# Nanobody substitutions against an EboA domain-containing protein

Target, an EboA domain-containing protein: MNLDVISPLSPALALRHAAFAERRRQLERQLDDPSRHWWHAAQEQLAQQPSANTLVLLSSQCKRRLGQPAPLTDPGNERIQLARALLLAQLLEQQAGSDQLALLRQLFLWGDDQEKSVLLKVLDDLDSEGRSLELALQAGRTNNREVFAAIALDNPFPARHYPERAFHQLVLKTLGMGLDTGRIVGLAQRRSVDLNQLALEHMEEQLAAFRSVSDTLPQAIAFELLSQAQCQRLRGLCQQRRLPAHWLEHVPPGA

Starting nanobody, numbered sequentially along its chain: EVQLVESGGGLVQPGGSLRLSCAASGFLFHYHNMYWVRQAPGKGLEWVATINSYGDTTYYVDSVKGRFTISRDNAKKSLYLQMNSLRAEDTAVYYCARGYGAEYTPSRSVDGVAYRGQGTLVTVSS

Structure prediction before any mutation:
């Protein structure tokens, strides 16, 4: 009897194993002997006691066990982030597929901002099919810049899985938080007439407040989709020196 | 270009109810947080309620909690305020208002208001 077909509602995550194999290799190259000993023991402990509580305990130890010495070029403590990502992947692989999404949500809620950030940064590799979309959307409602940046920037998950409205709101929030829209993976493919209108509304609001317009705002604009009125408005602003003249390089020639 | 047109105001006795409506046009309604604010005669502008762009998160000033309900219909580009158990101190001109375009957190103050309509008068008097 084939029971594999009876549960289309099972929220099994599809992990990208090759991405975690690469992360494992990266971490192993950076470990000294005491850190390597701890790391192997941590993985064994998680294997013997595969629970959210065990992961939280081990994750809390990562900073003390792997954070020193700090490399001159790694203020973000790459070893800590790699280890936390690998523990997440290991724990999820140890669970029944039907439990994976609930566990991921639990680990996100229990994590501090740094732990939340690691989870979000690797979300696309933990969940290639986007079953955690609602978690990602809820995480993006944060006021914390680091947590928001972890889902919004250098992350393929939003462009791959977000509906149009949610993706546009992520772009607008990136602008509102003063973050670089050029780091939004897949932005060029997700530009639209609607996003143009929202971006130009943001521009007008900044100008009305006598603020400069972000250097990264043009990244959100599909200039070939601007209306005649929108193009005329942009040219006018450049002529008035209310926008930098280099915007004219993007604006289609006027009629 | 942003147009917000309020309706549903009128005279009502204490304890009564009114439902205010706001028709929105000239912008992508479902992308924006929306607000009701009010101004009593001779007073400053007071924030009353906020609803996020999805309609799933609402906030109210303490004086109206439990009596007023903000709601929206994104398909109809409409905002509503159901006002129950009205009191004399609710007498004011009520304004439908929209937040800023890049707003990421709904505001709980008049500082979140980027645009407002002409208003509709609510008078609560015996």
């Amino acid at each position: 009897m084939n029971l594999d077909v009876i549960s289309p509602l099972s929220p099994a995550l599809a992990l990208r194993h090759a991405a975690f194999a690469e992360r494992r290799r990266q971490l192993e190259r950076q470990l000294d002997d005491p850190s390597r000993h701890w790391w192997h023991a941590a993985q064994e402990q998680l294997a013997q006691q595969p629970s959210a509580n065990t992961l939280v305990l081990l994750s809390s130890q990562c900073k003390r066990r792997l954070g020193q010495p700090a490399p001159l070029t790694d203020p973000g403590n790459e070893r800590i982030q790699l280890a936390r990502a690998l523990l997440l992947a290991q724990l999820l692989e140890q669970q029944a597929g039907s439990d994976q999404l609930a566990l991921l949500r639990q680990l996100f809620l229990w994590g501090d901002d740094q732990e939340k950030s690691v989870l979000l940064k690797v979300l696309d590799d933990l969940d290639s099919e986007g079953r955690s979309l609602e978690l990602a959307l809820q995480a993006g409602r944060t006021n914390n810049r680091e947590v928001f940046a972890a889902i919004a920037l250098d992350n393929p998950f939003p462009a791959r899985h977000y509906p149009e409205r949610a993706f546009h709101q992520l772009v607008l929030k990136t602008l509102g938080m003063g973050l670089d829209t050029g780091r939004i993976v897949g932005l060029a493919q997700r530009r639209s007439v609607d996003l143009n209108q929202l971006a130009l509304e943001h521009m007008e609001e900044q100008l009305a407040a006598f603020r400069s317009v972000s250097d990264t705002l043009p990244q959100a604009i599909a200039f070939e989709l601007l209306s005649q009125a929108q193009c005329q408005r942009l040219r006018g602003l450049c002529q008035q020196r209310r926008l930098p003249a280099h915007w004219l390089e993007h604006v289609p020639p006027g009629a | 270009e942003v147009q917000l047109v309020e309706s549903g105001g009128g005279l009502v006795q204490p304890g009564g109810s009114l439902r205010l409506s706001c028709a929105a046009s000239g912008f992508l309604f479902h992308y924006h947080n929306m607000y009701w604010v009010r101004q009593a005669p001779g007073k400053g502008l007071e924030w009353v309620a906020t609803i996020n762009s999805y309609g799933d998160t609402t906030y109210y000033v303490d004086s109206v909690k439990g009596r007023f309900t903000i709601s929206r219909d994104n398909a109809k580009k409409s905002l509503y305020l159901q006002m129950n158990s009205l009191r004399a101190e609710d007498t004011a001109v009520y304004y439908c208002a929209r937040g800023y375009g890049a707003e990421y957190t709904p505001s709980r103050s008049v500082d979140g208001v980027a645009y407002r309509g002409q208003g509709t008068l609510v008078t609560v008097s015996s």

All structures and binding outcomes here are predictions from modelled complexes, not measurements.

## Y100R + Y104F

Problem: Does Y100R + Y104F strengthen the binder's hold on the target?

Solution: Yes, predicted binding strengthens, and this variant becomes the incumbent, the design on which further substitutions are made. In CDR3, R100 only grazes target E205, as the tyrosine did. Position 104 loses its hydroxyl and shifts from target G176 to K173, whose hydrocarbon stem may suit a nonpolar ring. Either substitution could be responsible.

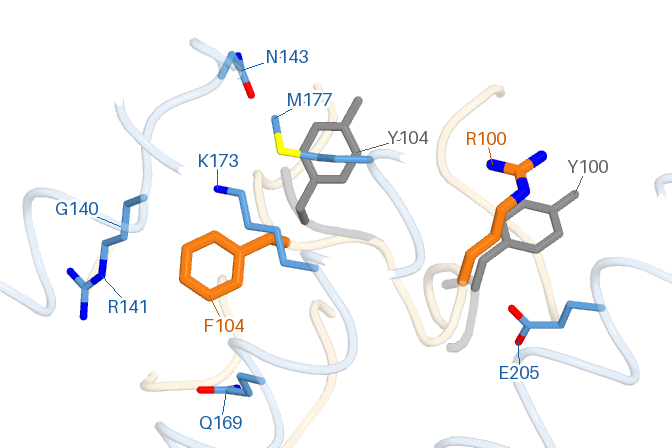
Y104F and Y100R near target K173 and E205, with old side chains gray, new ones orange and target residues blue. Each close-up shows one of several predicted models, with close polar atoms joined by dashes; a bond that most other predictions lack is treated as absent in the text.

## G26E + R98N

Problem: Does G26E + R98N help or harm binding?

Solution: It harms predicted binding, so the incumbent stays. Binder G26, in CDR1, only brushes target Q197, whereas R98, in CDR3, forms salt bridges with target E201 and E205. Losing that positive charge is a plausible cause, but the variant cannot be placed reliably on the target, so its contacts are unknown.

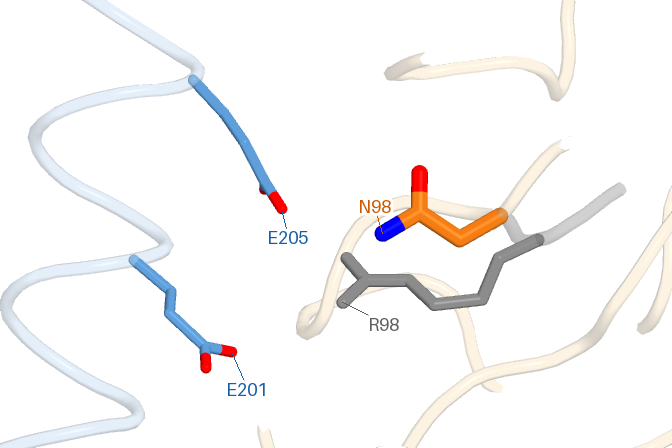
R98N with target E201 and E205.

## G101V

Problem: Does binding survive G101V intact?

Solution: Yes, and it is predicted to improve greatly, so V101 is carried forward. In CDR3, glycine offers just a backbone hydrogen bond to target E205. Valine keeps that bond and nestles against target L172, L198, E201, H202 and E205. Its compact, branched side chain probably fills a partly hydrophobic space among these helical residues that glycine leaves empty.

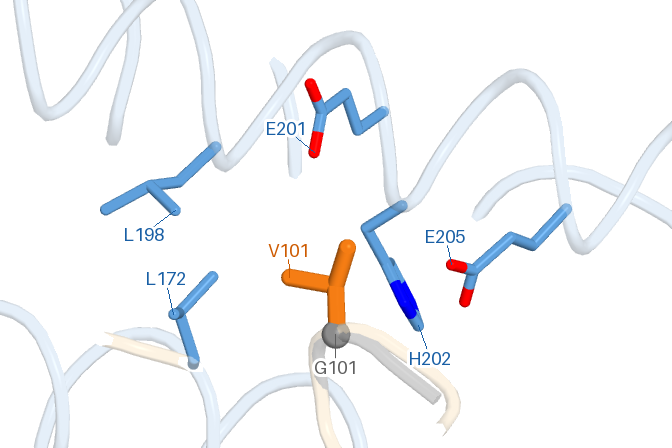
G101V with target L172, L198, E201, H202 and E205.

## S53Q + A102M

Problem: Does S53Q + A102M favour binding or disfavour it?

Solution: It disfavours modelled binding, and neither substitution is kept. In CDR2, Q53 retains serine's hydrogen bond to target Q169 and adds bonds to R165, while binder Y54 loses its bond to Q169. In CDR3, A102 skims target L172, G176 and H202, whereas methionine presses against L172, L175 and H202. The lost bond or the extra bulk may outweigh the added contacts.

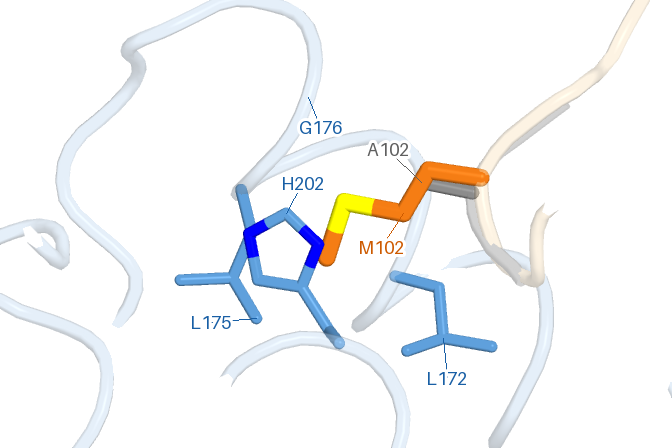
A102M with target L172, L175, G176 and H202.

## H30Q + Y31N

Problem: Is the H30Q + Y31N variant an improvement over the incumbent?

Solution: No, it is a large step backward in predicted binding. In CDR1, Q30 preserves histidine's packing and backbone hydrogen bond with target R165. Binder Y31 lies against target R165, H168 and L198 and hydrogen-bonds to H168, but asparagine retains only L198. Binder L28 also loses target Q197. The missing ring is the likelier cause, and new links from binder D56 and T105 to target R141 and N143 do not compensate.

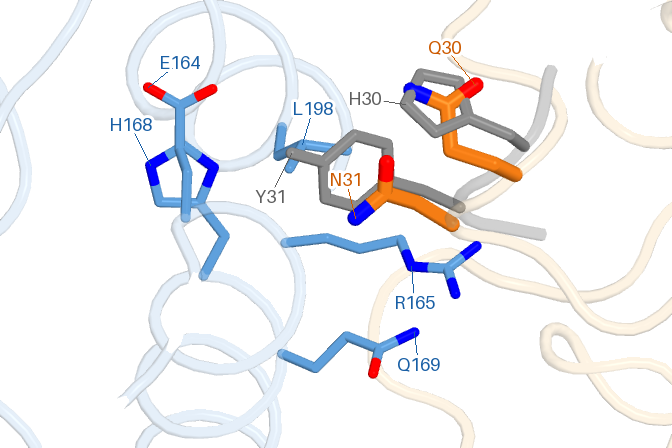
Y31N and H30Q with target R165, H168 and L198.

## H32F + R100G

Problem: Does H32F + R100G strengthen the binder's grip?

Solution: No, computed binding stays roughly where it was, and the incumbent stands. In CDR1, F32 rests on target L198, which histidine only brushed. Meanwhile, G100 gives up the packing that arginine makes with target E205 in the incumbent, and binder L28 loses target Q197. These changes may be minor or may cancel.

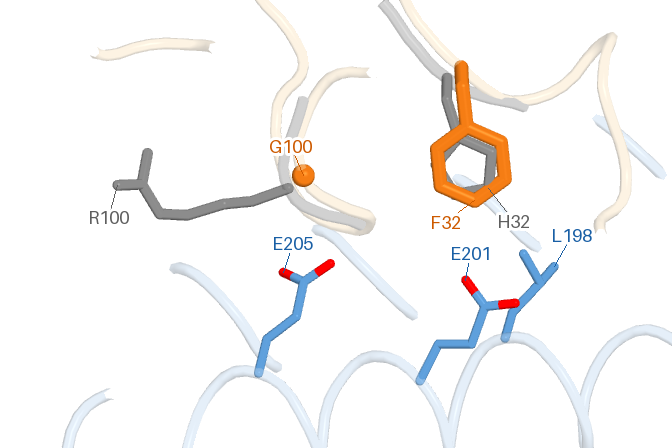
H32F and R100G with target L198, E201 and E205.

## F27Y + F104E

Problem: Put plainly, does F27Y + F104E help or harm?

Solution: It harms predicted binding and is set aside. Either ring at CDR1 position 27 scarcely reaches target Q197 and E201. Binder E104 stays against target K173 and adds a salt bridge to it. Elsewhere, binder H32 gains a hydrogen bond to target E201, and binder H30 loses its packing with target R165. The new charge pair may not repay the cost of removing a ring and stripping water from glutamate.

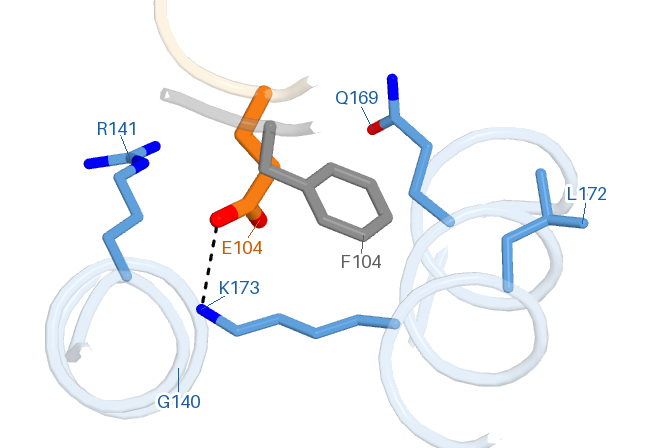
F104E with target R141, L172 and K173.

## R100G

Problem: Does binding come through R100G intact?

Solution: Yes, predicted binding is about the same, and the incumbent keeps R100. Arginine's packing against target E205 dwindles to a light touch, while binder H32 gains a hydrogen bond to target E201. This CDR3 side chain appears dispensable, which suggests that H32F was also close to neutral earlier.

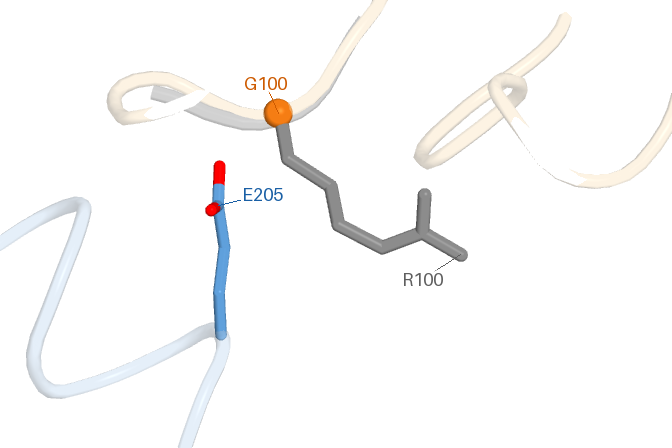
R100G with target E205.

## A102H + Y115K

Problem: Does A102H + Y115K favour or disfavour binding?

Solution: It strongly disfavours predicted binding and is dropped. Binder H102 turns alanine's light touches on target L172, G176 and H202 into packing and hydrogen-bonds to H202, while binder F104 gains contact with target R141. Position 115, also in CDR3, has no lasting target contact with either residue. The contacts do not explain the loss, though crowding at 102 or an altered loop shape might.

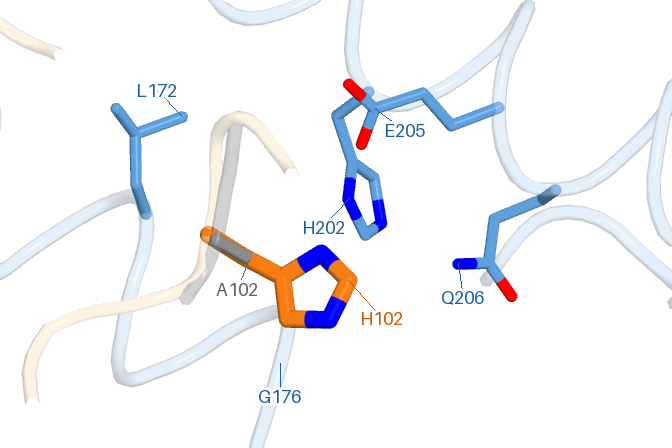
A102H with target L172, G176 and H202.

## R98T

Problem: Does the R98T variant improve on the incumbent?

Solution: No, modelled binding takes a long step backward, and R98 stays. Threonine is short and neutral, so it cannot reproduce arginine's salt bridges to target E201 and E205. No dependable bound arrangement emerges, but this lone substitution supports the inference that those bridges anchor CDR3.

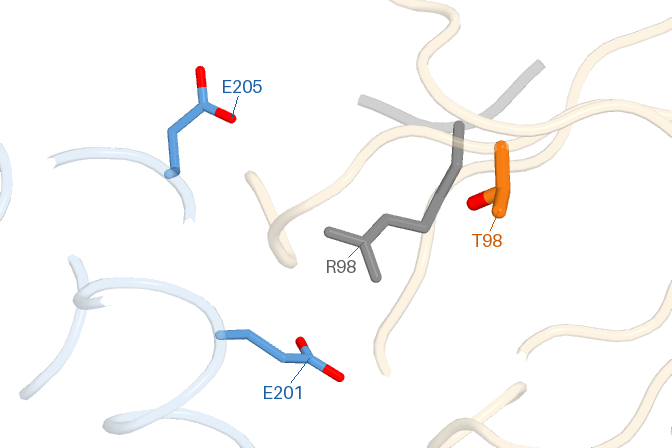
R98T with target E201 and E205.

## A102F

Problem: Does A102F tighten the binder's hold?

Solution: No, predicted binding gets much weaker, so alanine remains. Phenylalanine presses on target L172, L175, G176 and H202, and binder H32 gains a hydrogen bond to target E201, but binder V101 loses target L198. A ring at 102 probably takes up too much room and unseats its neighbour.

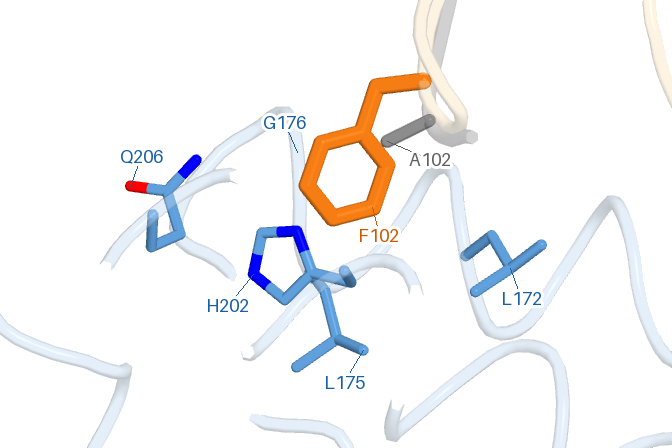
A102F with target L172, L175, G176 and H202.

## S53P + A102F

Problem: Is S53P + A102F a help or a harm to binding?

Solution: It is predicted to do great harm, and the incumbent is unchanged. Proline removes the hydroxyl of binder S53, a hydrogen-bond partner of target Q169, and constrains the CDR2 backbone. The modelled complex is too uncertain to show new contacts. Since A102F alone is very damaging, proline's share cannot be judged.

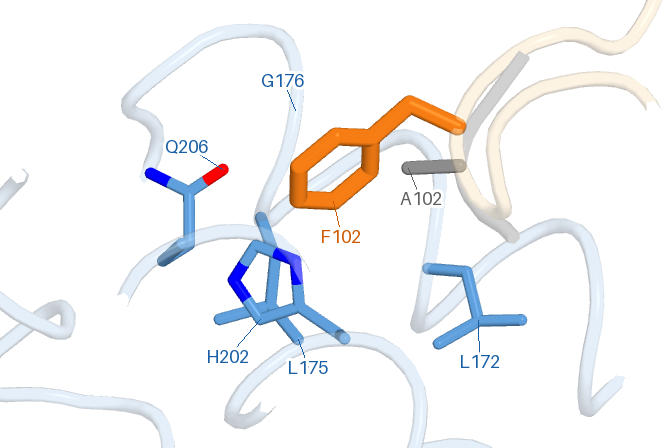
A102F with target L172, L175, H202 and Q206.

## H30E + F104W

Problem: Does binding survive H30E + F104W intact?

Solution: Yes, and predicted binding improves, making this the new incumbent. Binder E30 keeps histidine's contacts with target R165, where a negative charge may be welcome, although no salt bridge appears. The broader ring of W104 reaches from target K173 to G176 and M177. Binder D56 gains a salt bridge to target R141, A102 settles against target H202, and T105 hydrogen-bonds to target N143, while Y54 loses its bond to target Q169. Wider aromatic coverage is a plausible explanation, but neither substitution is tested alone.

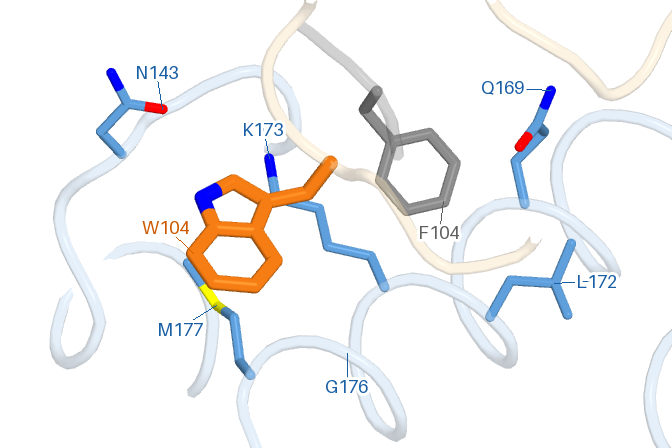
F104W with target K173, G176 and M177.

## R98Y

Problem: Is binding favoured or disfavoured by R98Y?

Solution: It is heavily disfavoured in the prediction, so arginine is retained. Tyrosine merely grazes target E201, and the salt bridges to E201 and E205 are gone. With the asparagine and threonine variants also faring poorly, this position seems to need positive charge as well as reach.

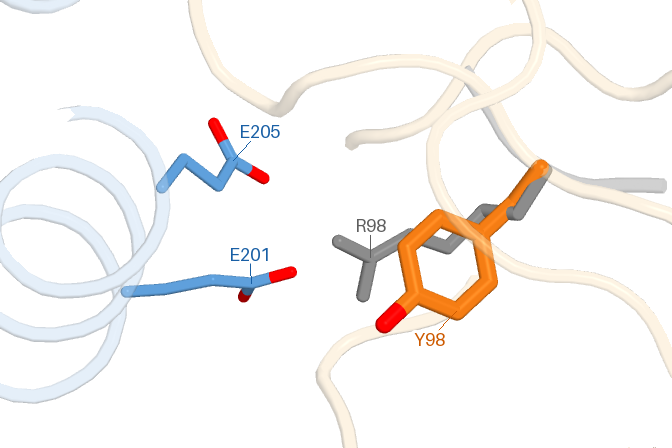
R98Y with target E201 and E205.

## Y31N + S53Y

Problem: Is the Y31N + S53Y variant an advance on the incumbent?

Solution: No, it is a major setback for predicted binding and is not kept. Binder N31 holds on to target L198 and gains a backbone hydrogen bond to Q169, but loses tyrosine's packing with R165, H168 and Q169 and its bond to H168. Binder Y53 trades serine's hydrogen bonds to target R165 and Q169 for packing against Q169. Both variants containing Y31N fare very badly, which implicates that substitution without isolating it.

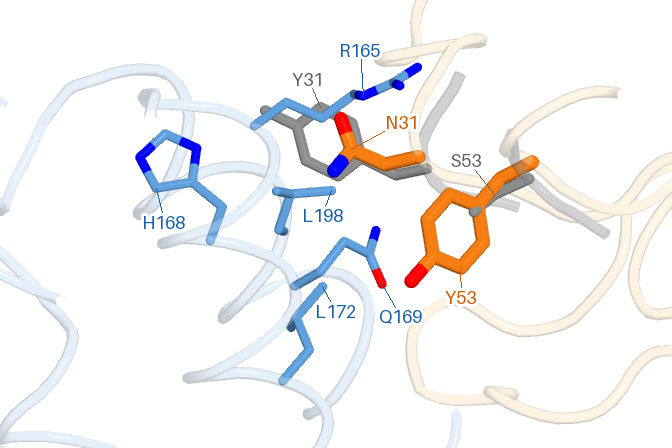
Y31N and S53Y with target R165, H168, Q169 and L198.

## What this target wants from a binder

The best design carries H30E + Y100R + G101V + Y104W. It is predicted to bind far better than the start, and its interface is modelled with confidence.

Final sequence: EVQLVESGGGLVQPGGSLRLSCAASGFLFEYHNMYWVRQAPGKGLEWVATINSYGDTTYYVDSVKGRFTISRDNAKKSLYLQMNSLRAEDTAVYYCARGRVAEWTPSRSVDGVAYRGQGTLVTVSS

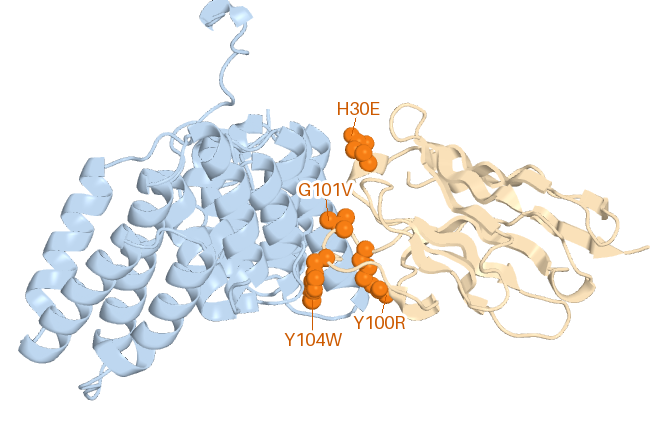
The whole final complex, with the target pale blue, the binder pale orange and side chains that differ from the start as orange spheres.

On this mostly helical site, the predictions most clearly favour two CDR3 residues: a positively charged arginine at 98, facing target E201 and E205, and a compact hydrophobic valine at 101, against target L172, L198 and H202. They also favour a small residue at 102, while position 100 is tolerant.

Less certainly, paired substitutions point to a broad aromatic ring at binder 104, over target K173, G176 and M177. They also support tyrosine at binder 31, beside target H168, and serine at binder 53, bonding to target R165 and Q169. Binder L28, E30, Y54, D56 and T105 complete the interface, though their individual contributions are untested.

The predictions argue against removing the charge at binder 98, enlarging 102 or giving up the rings at 31 and 104, even where the replacement makes new contacts.